Mutating a minibinder against pyridoxal phosphate homeostasis protein

The target is pyridoxal phosphate homeostasis protein from Streptomyces.

Target sequence: MTAERRAVGDPDAADRRATGEPGGTAEHGGIAERLAAVARRLGLACERAGVAPRDVRFVAVSKFHGTPALTAALEAGHRHYGESRVQEAQRKWPPLQERYPGTRLHLIGPLQTNKAAAAVGAFDVLHSLDRPRLAAALAAAMERTGRRPDCFVQVNTGDEPHKSGVPVAGVDAFVKECVGTYGLPVVGLMCLPPYGGDPRPHFRLLRALAAEHGLRELSMGMSADFETAVAEGATTVRVGEAVFGPRPRP

Starting binder sequence: GREARIRRRVERVQRRFVRKLRRGAPGRLSGAAAARVDDAFRWVLALALVEPYDDEEILHLFVEFYAGY

Predicted complex (target, then binder):
């Protein structure tokens, strides 16, 4: 067992054990149990919704967490991970993917246009496609490399000016442009509902928009509401805190 | 020094983020929204002191920490 070595988010290094089982925090020691607990809750939600558990992908959101936490999750057998930054993923994941074959990476945060090529290289699924310049850059990178990660179009279901995502009114035109003009492998829609409110209207809106375009996949639902998202048709849920614990405070 | 330069950069992006918030709800931020911006600032500054982030990445961190993602 390797002690945690990342400085970010570990304010209490003095309590770190230096024994033959150096583990870092209790958070690392409980990750397998928390993964199993989320999987059980997801399975029950699928049963209630009448869908097979294999039809709902559980993405463990690993942003800000270091190699010891990721290794604990990988040792528990979990293979789908979400990252918000291309550079962070490029630092953390290549050696882990070598050690743990079948690991699939999801980009779940905003993607700058100038990082499109790096994202096509590093990720298997992109959840944040939301504008023509990014679509063009992704298409060019996919053509050049032959890699074609699946894409979700991110929709700003709350029309919140501080958030990324296609405005609701623009979804039809943008999805048609991504599929038609750019030939991108759009599989579904993604949303991040407004903080502190009821997410159900946003999940229902996302499902309705996806159905209008014959898109089957819905990336929605996080630690606090993924059961509700499954009930509303989610096919991918993005769960971080329930697996890895809260972000370490600075 | 370096820390002061990073702080000024984060403060500049914080002002951009606040302007975006105010476009959705003209007028002064509520006390709760202002407190959330202040909390996001502390997280963003801590990360920016550890590794390099460009202005757009800093703006995205504000969105993430403000929204609770």
């Amino acid at each position: 067992m390797t002690a945690e070595r990342r400085a970010v988010g570990d304010p209490d290094a003095a309590d770190r054990r230096a024994t033959g089982e150096p583990g870092g925090t209790a958070e690392h020691g409980g990750i397998a149990e928390r993964l199993a607990a989320v999987a059980r809750r997801l399975g029950l939600a699928c049963e209630r919704a009448g869908v097979a558990p294999r039809d709902v992908r559980f993405v463990a959101v690993s942003k800000f967490h270091g190699t010891p936490a990721l290794t604990a999750a990988l040792e528990a057998g979990h293979r789908h991970y979400g990252e918000s930054r291309v550079q962070e993923a490029q630092r953390k994941w290549p050696p882990l993917q070598e050690r743990y074959p079948g690991t699939r990476l999801h980009l779940i945060g905003p993607l700058q246009t100038n990082k499109a090529a790096a994202a096509v290289g590093a990720f298997d699924v992109l959840h944040s496609l939301d504008r023509p310049r990014l679509a063009a850059a992704l298409a060019a990178a996919m053509e050049r490399t032959g890699r074609r990660p699946d894409c979700f179009v991110q929709v700003n279901t709350g029309d919140e000016p501080h958030k990324s995502g296609v405005p609701v009114a623009g979804v039809d035109a943008f999805v048609k442009e991504c599929v038609g003009t750019y030939g991108l492998p759009v599989v579904g829609l993604m949303c991040l509902p407004p903080y502190g409110g009821d997410p159900r209207p946003h999940f229902r809106l996302l499902r309705a928009l996806a159905a209008e375009h014959g898109l089957r996949e819905l990336s929605m639902g996080m630690s606090a509401d993924f059961e509700t998202a499954v009930a509303e048709g989610a096919t991918t849920v993005r769960v971080g805190e329930a697996v890895f614990g809260p972000r370490p405070r600075p | 020094g370096r820390e002061a330069r990073i702080r000024r950069r984060v403060e500049r992006v914080q002002r951009r983020f606040v302007r975006k918030l105010r476009r959705g709800a003209p007028g002064r931020l509520s006390g709760a929204a202002a407190a959330r911006v202040d909390d996001a600032f502390r997280w963003v500054l801590a990360l920016a002191l550890v590794e390099p982030y460009d202005d757009e990445e800093i703006l995205h961190l504000f969105v993430e920490f403000y929204a609770g993602y």

All structures and binding effects here are predicted by computation rather than measured in a lab.

1. The first trial pairs p.Glu51Ile with p.Glu57Gly; relative to the running best, here the starting design, predicted binding deteriorates sharply. Binder Glu51, in a loop, forms salt bridges with target Arg85 and Arg91, while binder Glu57, in helix 3, pairs with target Arg85 and Lys115. The variant cannot be placed reliably on the target. Losing charge complementarity is a likely cause, though glycine may also weaken the helix.

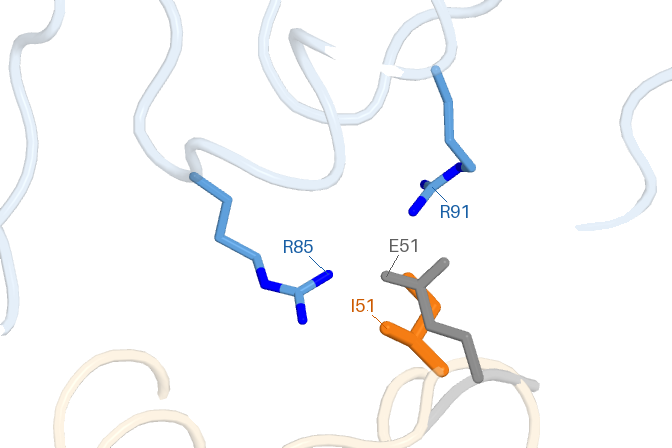
p.Glu51Ile overlaid on the earlier pose, with the old side chain gray, the new one orange and target Arg85 and Arg91 blue. Each close-up shows one of several predicted models, with close polar atoms joined by dashes; only those that persist from model to model count as bonds in the text.

2. One would expect the p.Phe17Asn variant, compared with the running best, to bind the target far more weakly. Binder Phe17, in helix 1, rests against target His162, and with asparagine no dependable binding mode emerges. A small polar amide is probably a poor substitute for that broad hydrophobic ring.

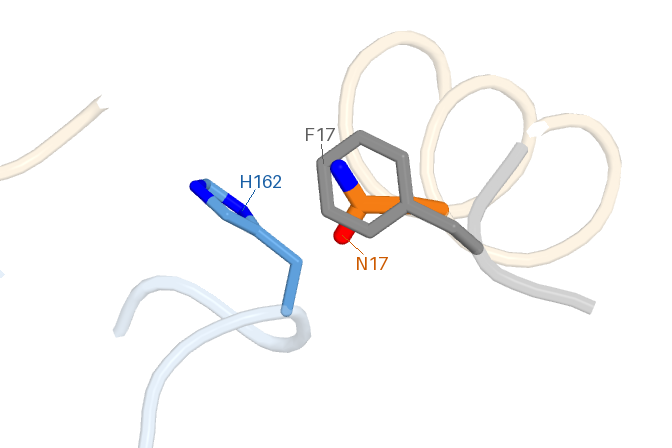
p.Phe17Asn beside target His162.

3. The predicted interaction between the target and the p.Phe17Val variant suffers. Valine makes no lasting contact with the target, apparently being too short to reach its His162. The penalty is milder than with asparagine, suggesting that both hydrophobicity and reach matter here.

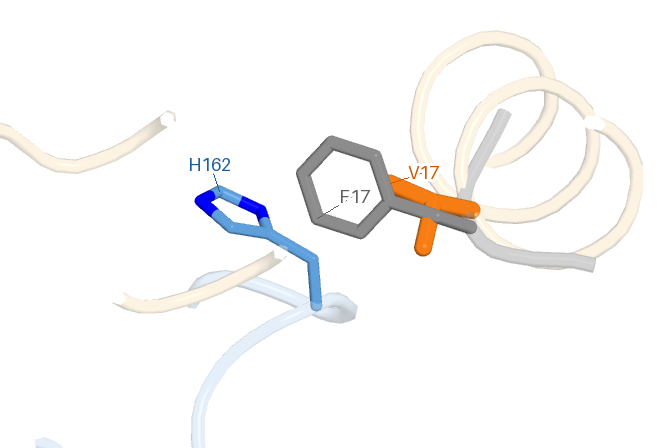
p.Phe17Val beside target His162.

4. This trial combines p.Glu51Met and p.Asp54Gly; relative to the running best, computed binding deteriorates severely. The binder loop gives up the carboxylates that pair with target Arg85 and Arg91 and hydrogen-bond to target Gln112. No trustworthy complex results, and the damage cannot be assigned to either mutation alone.

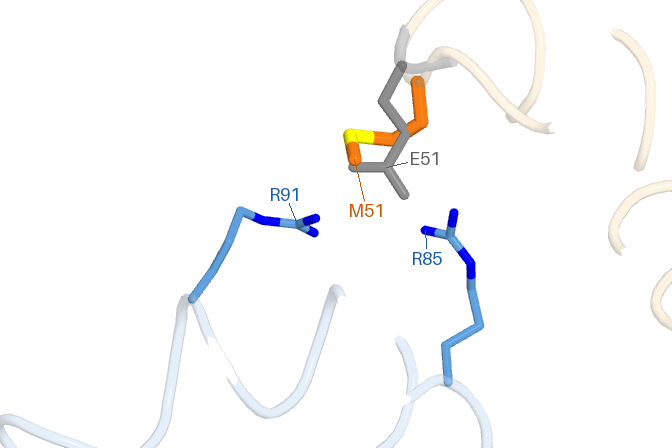
p.Glu51Met overlaid on the earlier pose, with target Arg85 and Arg91.

5. One would expect the variant with p.Phe17Lys and p.Tyr53Gln to bind much more weakly than the running best. The original rings lie against target His162 and Arg85, respectively, and without them the binder's placement is uncertain. This fits a dislike of polar residues at binder position 17, although the loop mutation may contribute.

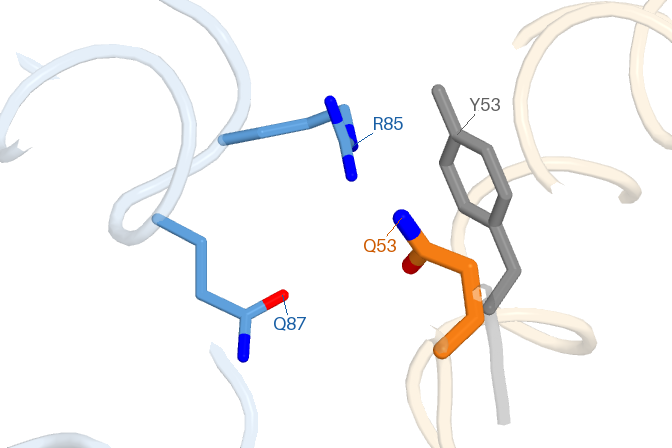
p.Tyr53Gln with target Arg85 and Gln87.

6. With p.Asp39Val and p.Tyr66Phe, the modelled interaction suffers. Binder position 39, in helix 2, has no persistent target contact either way, and position 66, in helix 3, still only grazes target His162. Elsewhere, binder Glu64 loses its hydrogen bond to target Ser84, and binder Tyr69 leaves target Leu192. The effect may be indirect, since the local contacts do not explain it.

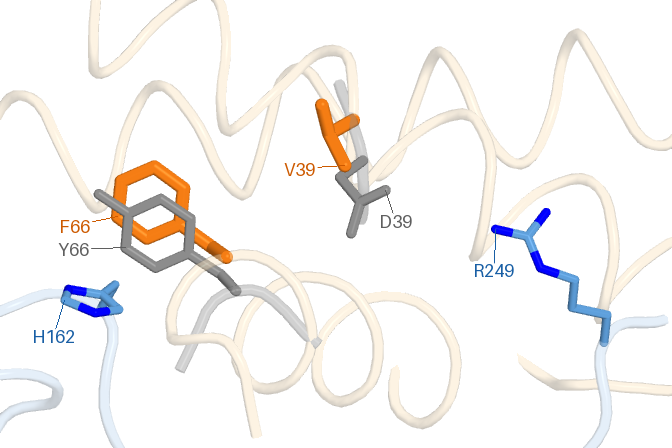
p.Tyr66Phe and p.Asp39Val with target His162 and Arg249.

7. Next come p.Phe17Tyr and p.Glu51Lys; relative to the running best, predicted binding deteriorates. The tyrosine fails to hold target His162, and the lysine puts a positive charge near target Arg91, probably turning attraction into repulsion. The binder shifts, and its loop loses contacts with target Arg85 and Gln112. New salt bridges, from binder Arg36 to target Glu160 and binder Glu64 to target Arg85, apparently cannot compensate.

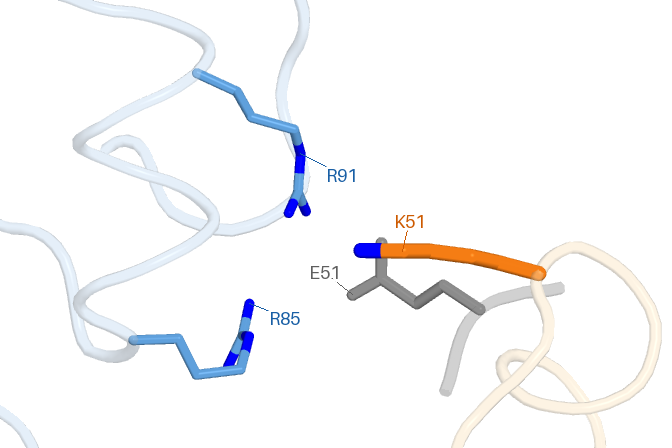
p.Glu51Lys with target Arg85 and Arg91.

8. One would expect the p.Gly24Ile variant to bind more weakly than the running best. In helix 1, isoleucine settles against target Pro161, which glycine only brushes. However, binder Phe17 loses target His162, and binder Glu64 loses its hydrogen bond to target Ser84. The added bulk seems to gain local packing at the expense of more useful interactions.

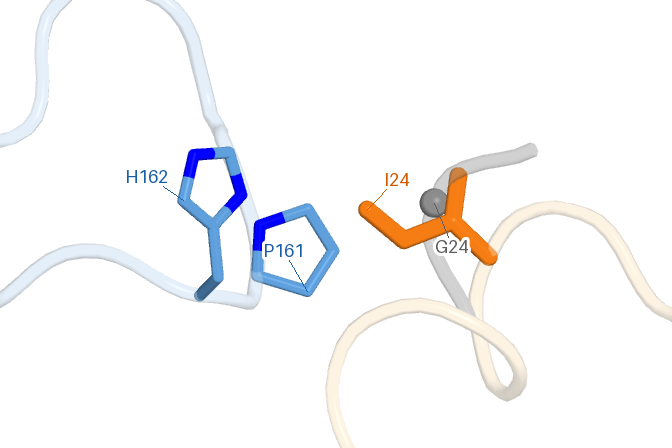
p.Gly24Ile with target Pro161 and His162.

9. With p.Trp43Tyr and p.Asp54Ser, the computed interaction suffers badly. Binder Trp43, in helix 2, spreads across target Arg247, Pro248, Arg249 and Pro250, while binder Asp54 hydrogen-bonds to target Gln112. The smaller replacements may fall short of these partners, but there is no reliable complex in which to check.

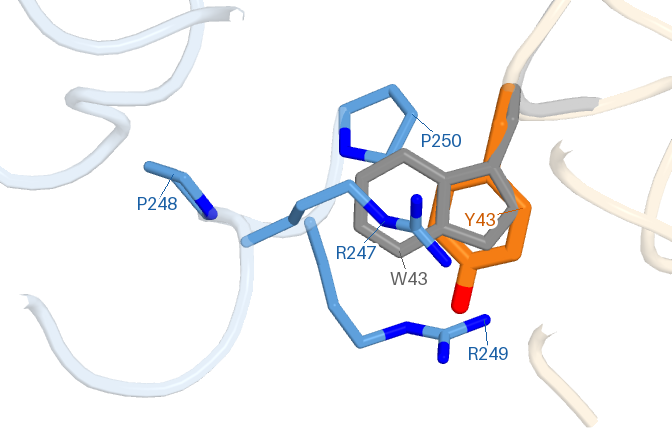
p.Trp43Tyr overlaid on the earlier pose, with target Arg247 through Pro250.

10. This trial makes p.Tyr53Val; relative to the running best, predicted binding is essentially unchanged, and the mutation is not kept. Valine only skims target Arg85, where tyrosine lies against it, and the backbone of binder Pro52 loses its hydrogen bond there. Binder Leu47 and Leu61 both leave target Phe64, but Leu47 moves onto Arg85, perhaps offsetting the losses.

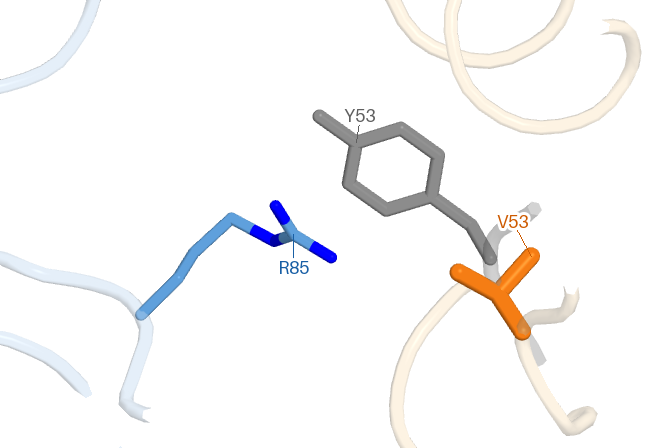
p.Tyr53Val beside target Arg85.

11. One would expect the p.Glu51Trp variant to bind more weakly than the running best. Tryptophan leans on target Arg91 but cannot reproduce glutamate's salt bridges. Target Arg85 also loses binder Pro52 and Glu57 as partners, pairing with binder Glu64 instead. This mutation isolates position 51 and suggests that negative charge serves better there than bulk.

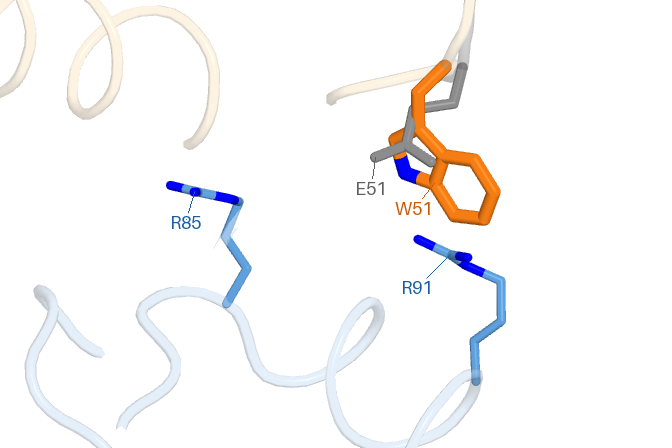
p.Glu51Trp with target Arg85 and Arg91.

12. With p.Lys20Leu and p.His60Asn, the predicted interaction benefits, and this variant becomes the running best. In helix 1, leucine keeps lysine's contact with target His162 and adds target Pro161. In helix 3, asparagine sits against target Pro110 as histidine does, while binder Glu56 loses target Gln112. A nonpolar side chain plausibly suits the proline and histidine rings, but neither mutation is tested alone.

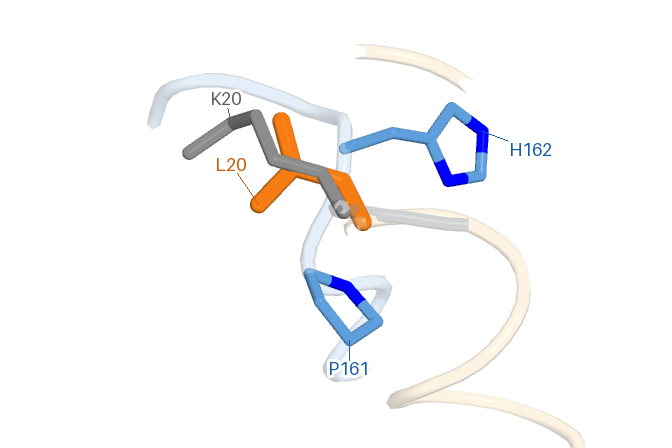
p.Lys20Leu with target Pro161 and His162.

13. Next come p.Trp43Leu and p.Tyr69Arg; relative to the running best, computed binding stays about level, and neither is kept. Leucine retains only a glancing contact with target Arg247. At the binder's C-terminus, arginine keeps target Met222 and the backbone hydrogen bond to Arg247, but loses target Leu192 and brings like charge near target Lys163. A new salt bridge from binder Asp54 to target Lys115 may compensate, though the contacts do not fully explain this tolerance.

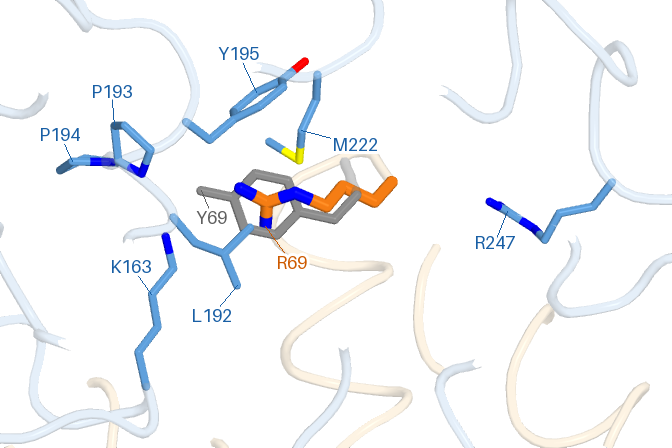
p.Tyr69Arg among target residues including Lys163, Leu192, Met222 and Arg247.

14. One would expect the p.Arg42Phe variant to bind more weakly than the running best. This helix 2 position merely trades a faint contact with target Pro250 for one with target Arg249. Its binder neighbour Trp43 loses target Arg247 and Pro248, which may outweigh new packing of binder Leu47 and Val50 against Pro250. That reading is tentative, since trial 13 tolerates losing the tryptophan.

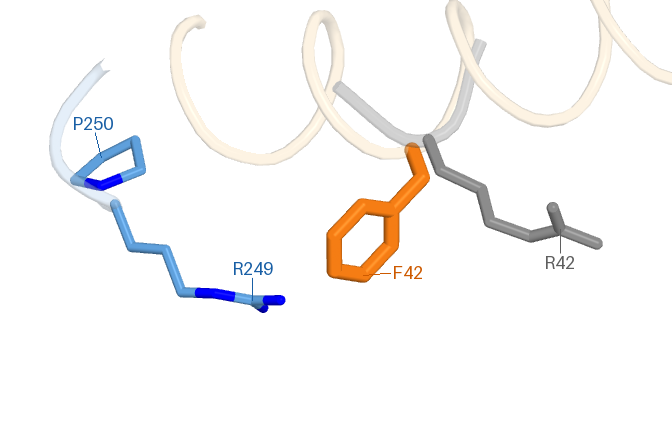
p.Arg42Phe with target Arg249 and Pro250.

15. The modelled interaction between the target and the p.Ala67Asp variant benefits, so the mutation joins the running best. Alanine, in helix 3, hardly reaches target Lys163 and Tyr195, whereas aspartate lies against Lys163 and hydrogen-bonds to target His162. These gains appear to outweigh any repulsion from nearby target Glu160.

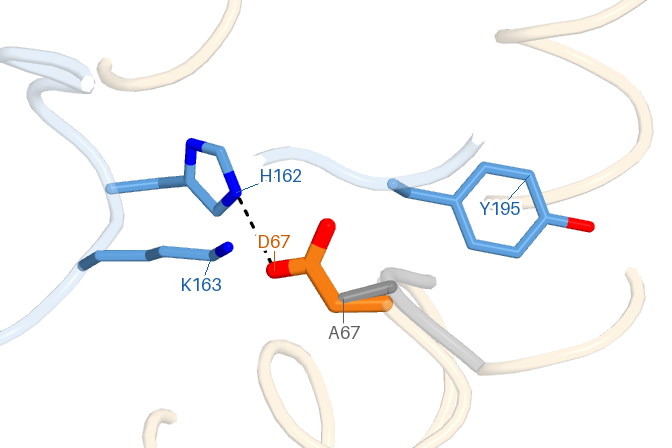
p.Ala67Asp with target His162, Lys163 and Tyr195.

16. This trial pairs p.Asp39Glu with p.Val63Thr; relative to the running best, predicted binding is about the same, and neither is kept. Binder position 39 still has no stable target partner. In helix 3, threonine preserves valine's contact with target His162 and adds a hydrogen bond to its backbone. The cost of stripping water from the hydroxyl may cancel that gain.

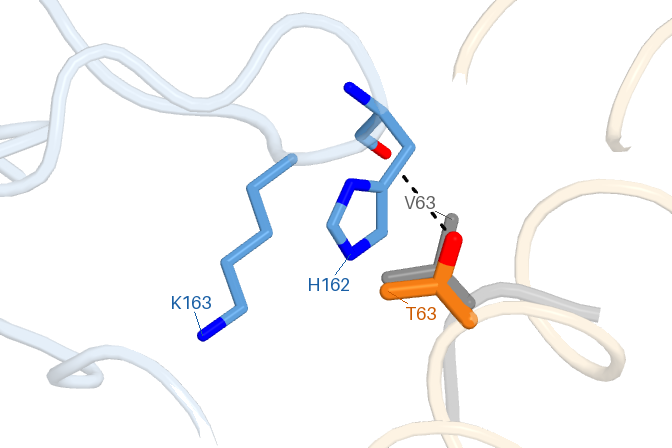
p.Val63Thr with target His162 and Lys163.

The best design overall comes from trial 15 and carries p.Lys20Leu, p.His60Asn and p.Ala67Asp. It is predicted to bind far better than the starting design, and its interface is modelled with confidence.

Final binder sequence: GREARIRRRVERVQRRFVRLLRRGAPGRLSGAAAARVDDAFRWVLALALVEPYDDEEILNLFVEFYDGY

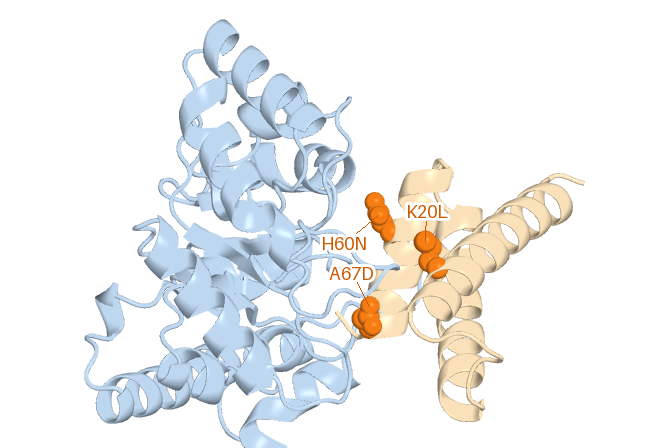
The whole final complex, with the target pale blue, the binder pale orange and side chains that differ from the start as orange spheres.

So what does this target want? The predictions favor acidic side chains facing its basic residues. In the final design, binder Glu51 pairs with target Arg91, binder Glu57 with target Lys115, and binder Glu64 with target Lys63 and Arg85, while binder Asp54 hydrogen-bonds to target Gln112. The case is clearest for Glu51, since every variant lacking it fares worse.

Around target His162, they favor phenylalanine at binder position 17 and aspartate at 67. Leucine at 20 is favored together with asparagine at 60, which sits against target Pro110. Binder Leu47, Leu61 and Phe65 provide nonpolar cover for target Phe64, though none is tested directly. Binder Trp43, Tyr53 and Tyr69 add aromatic packing, yet some replacements are tolerated: valine at 53, or leucine at 43 combined with arginine at 69.

The predictions argue against stripping acids from the binder's loop, putting small or polar residues at 17, and adding bulky hydrophobic groups at the edge of the interface, as with isoleucine at 24 or phenylalanine at 42. Weigh any new contact against what it disturbs elsewhere.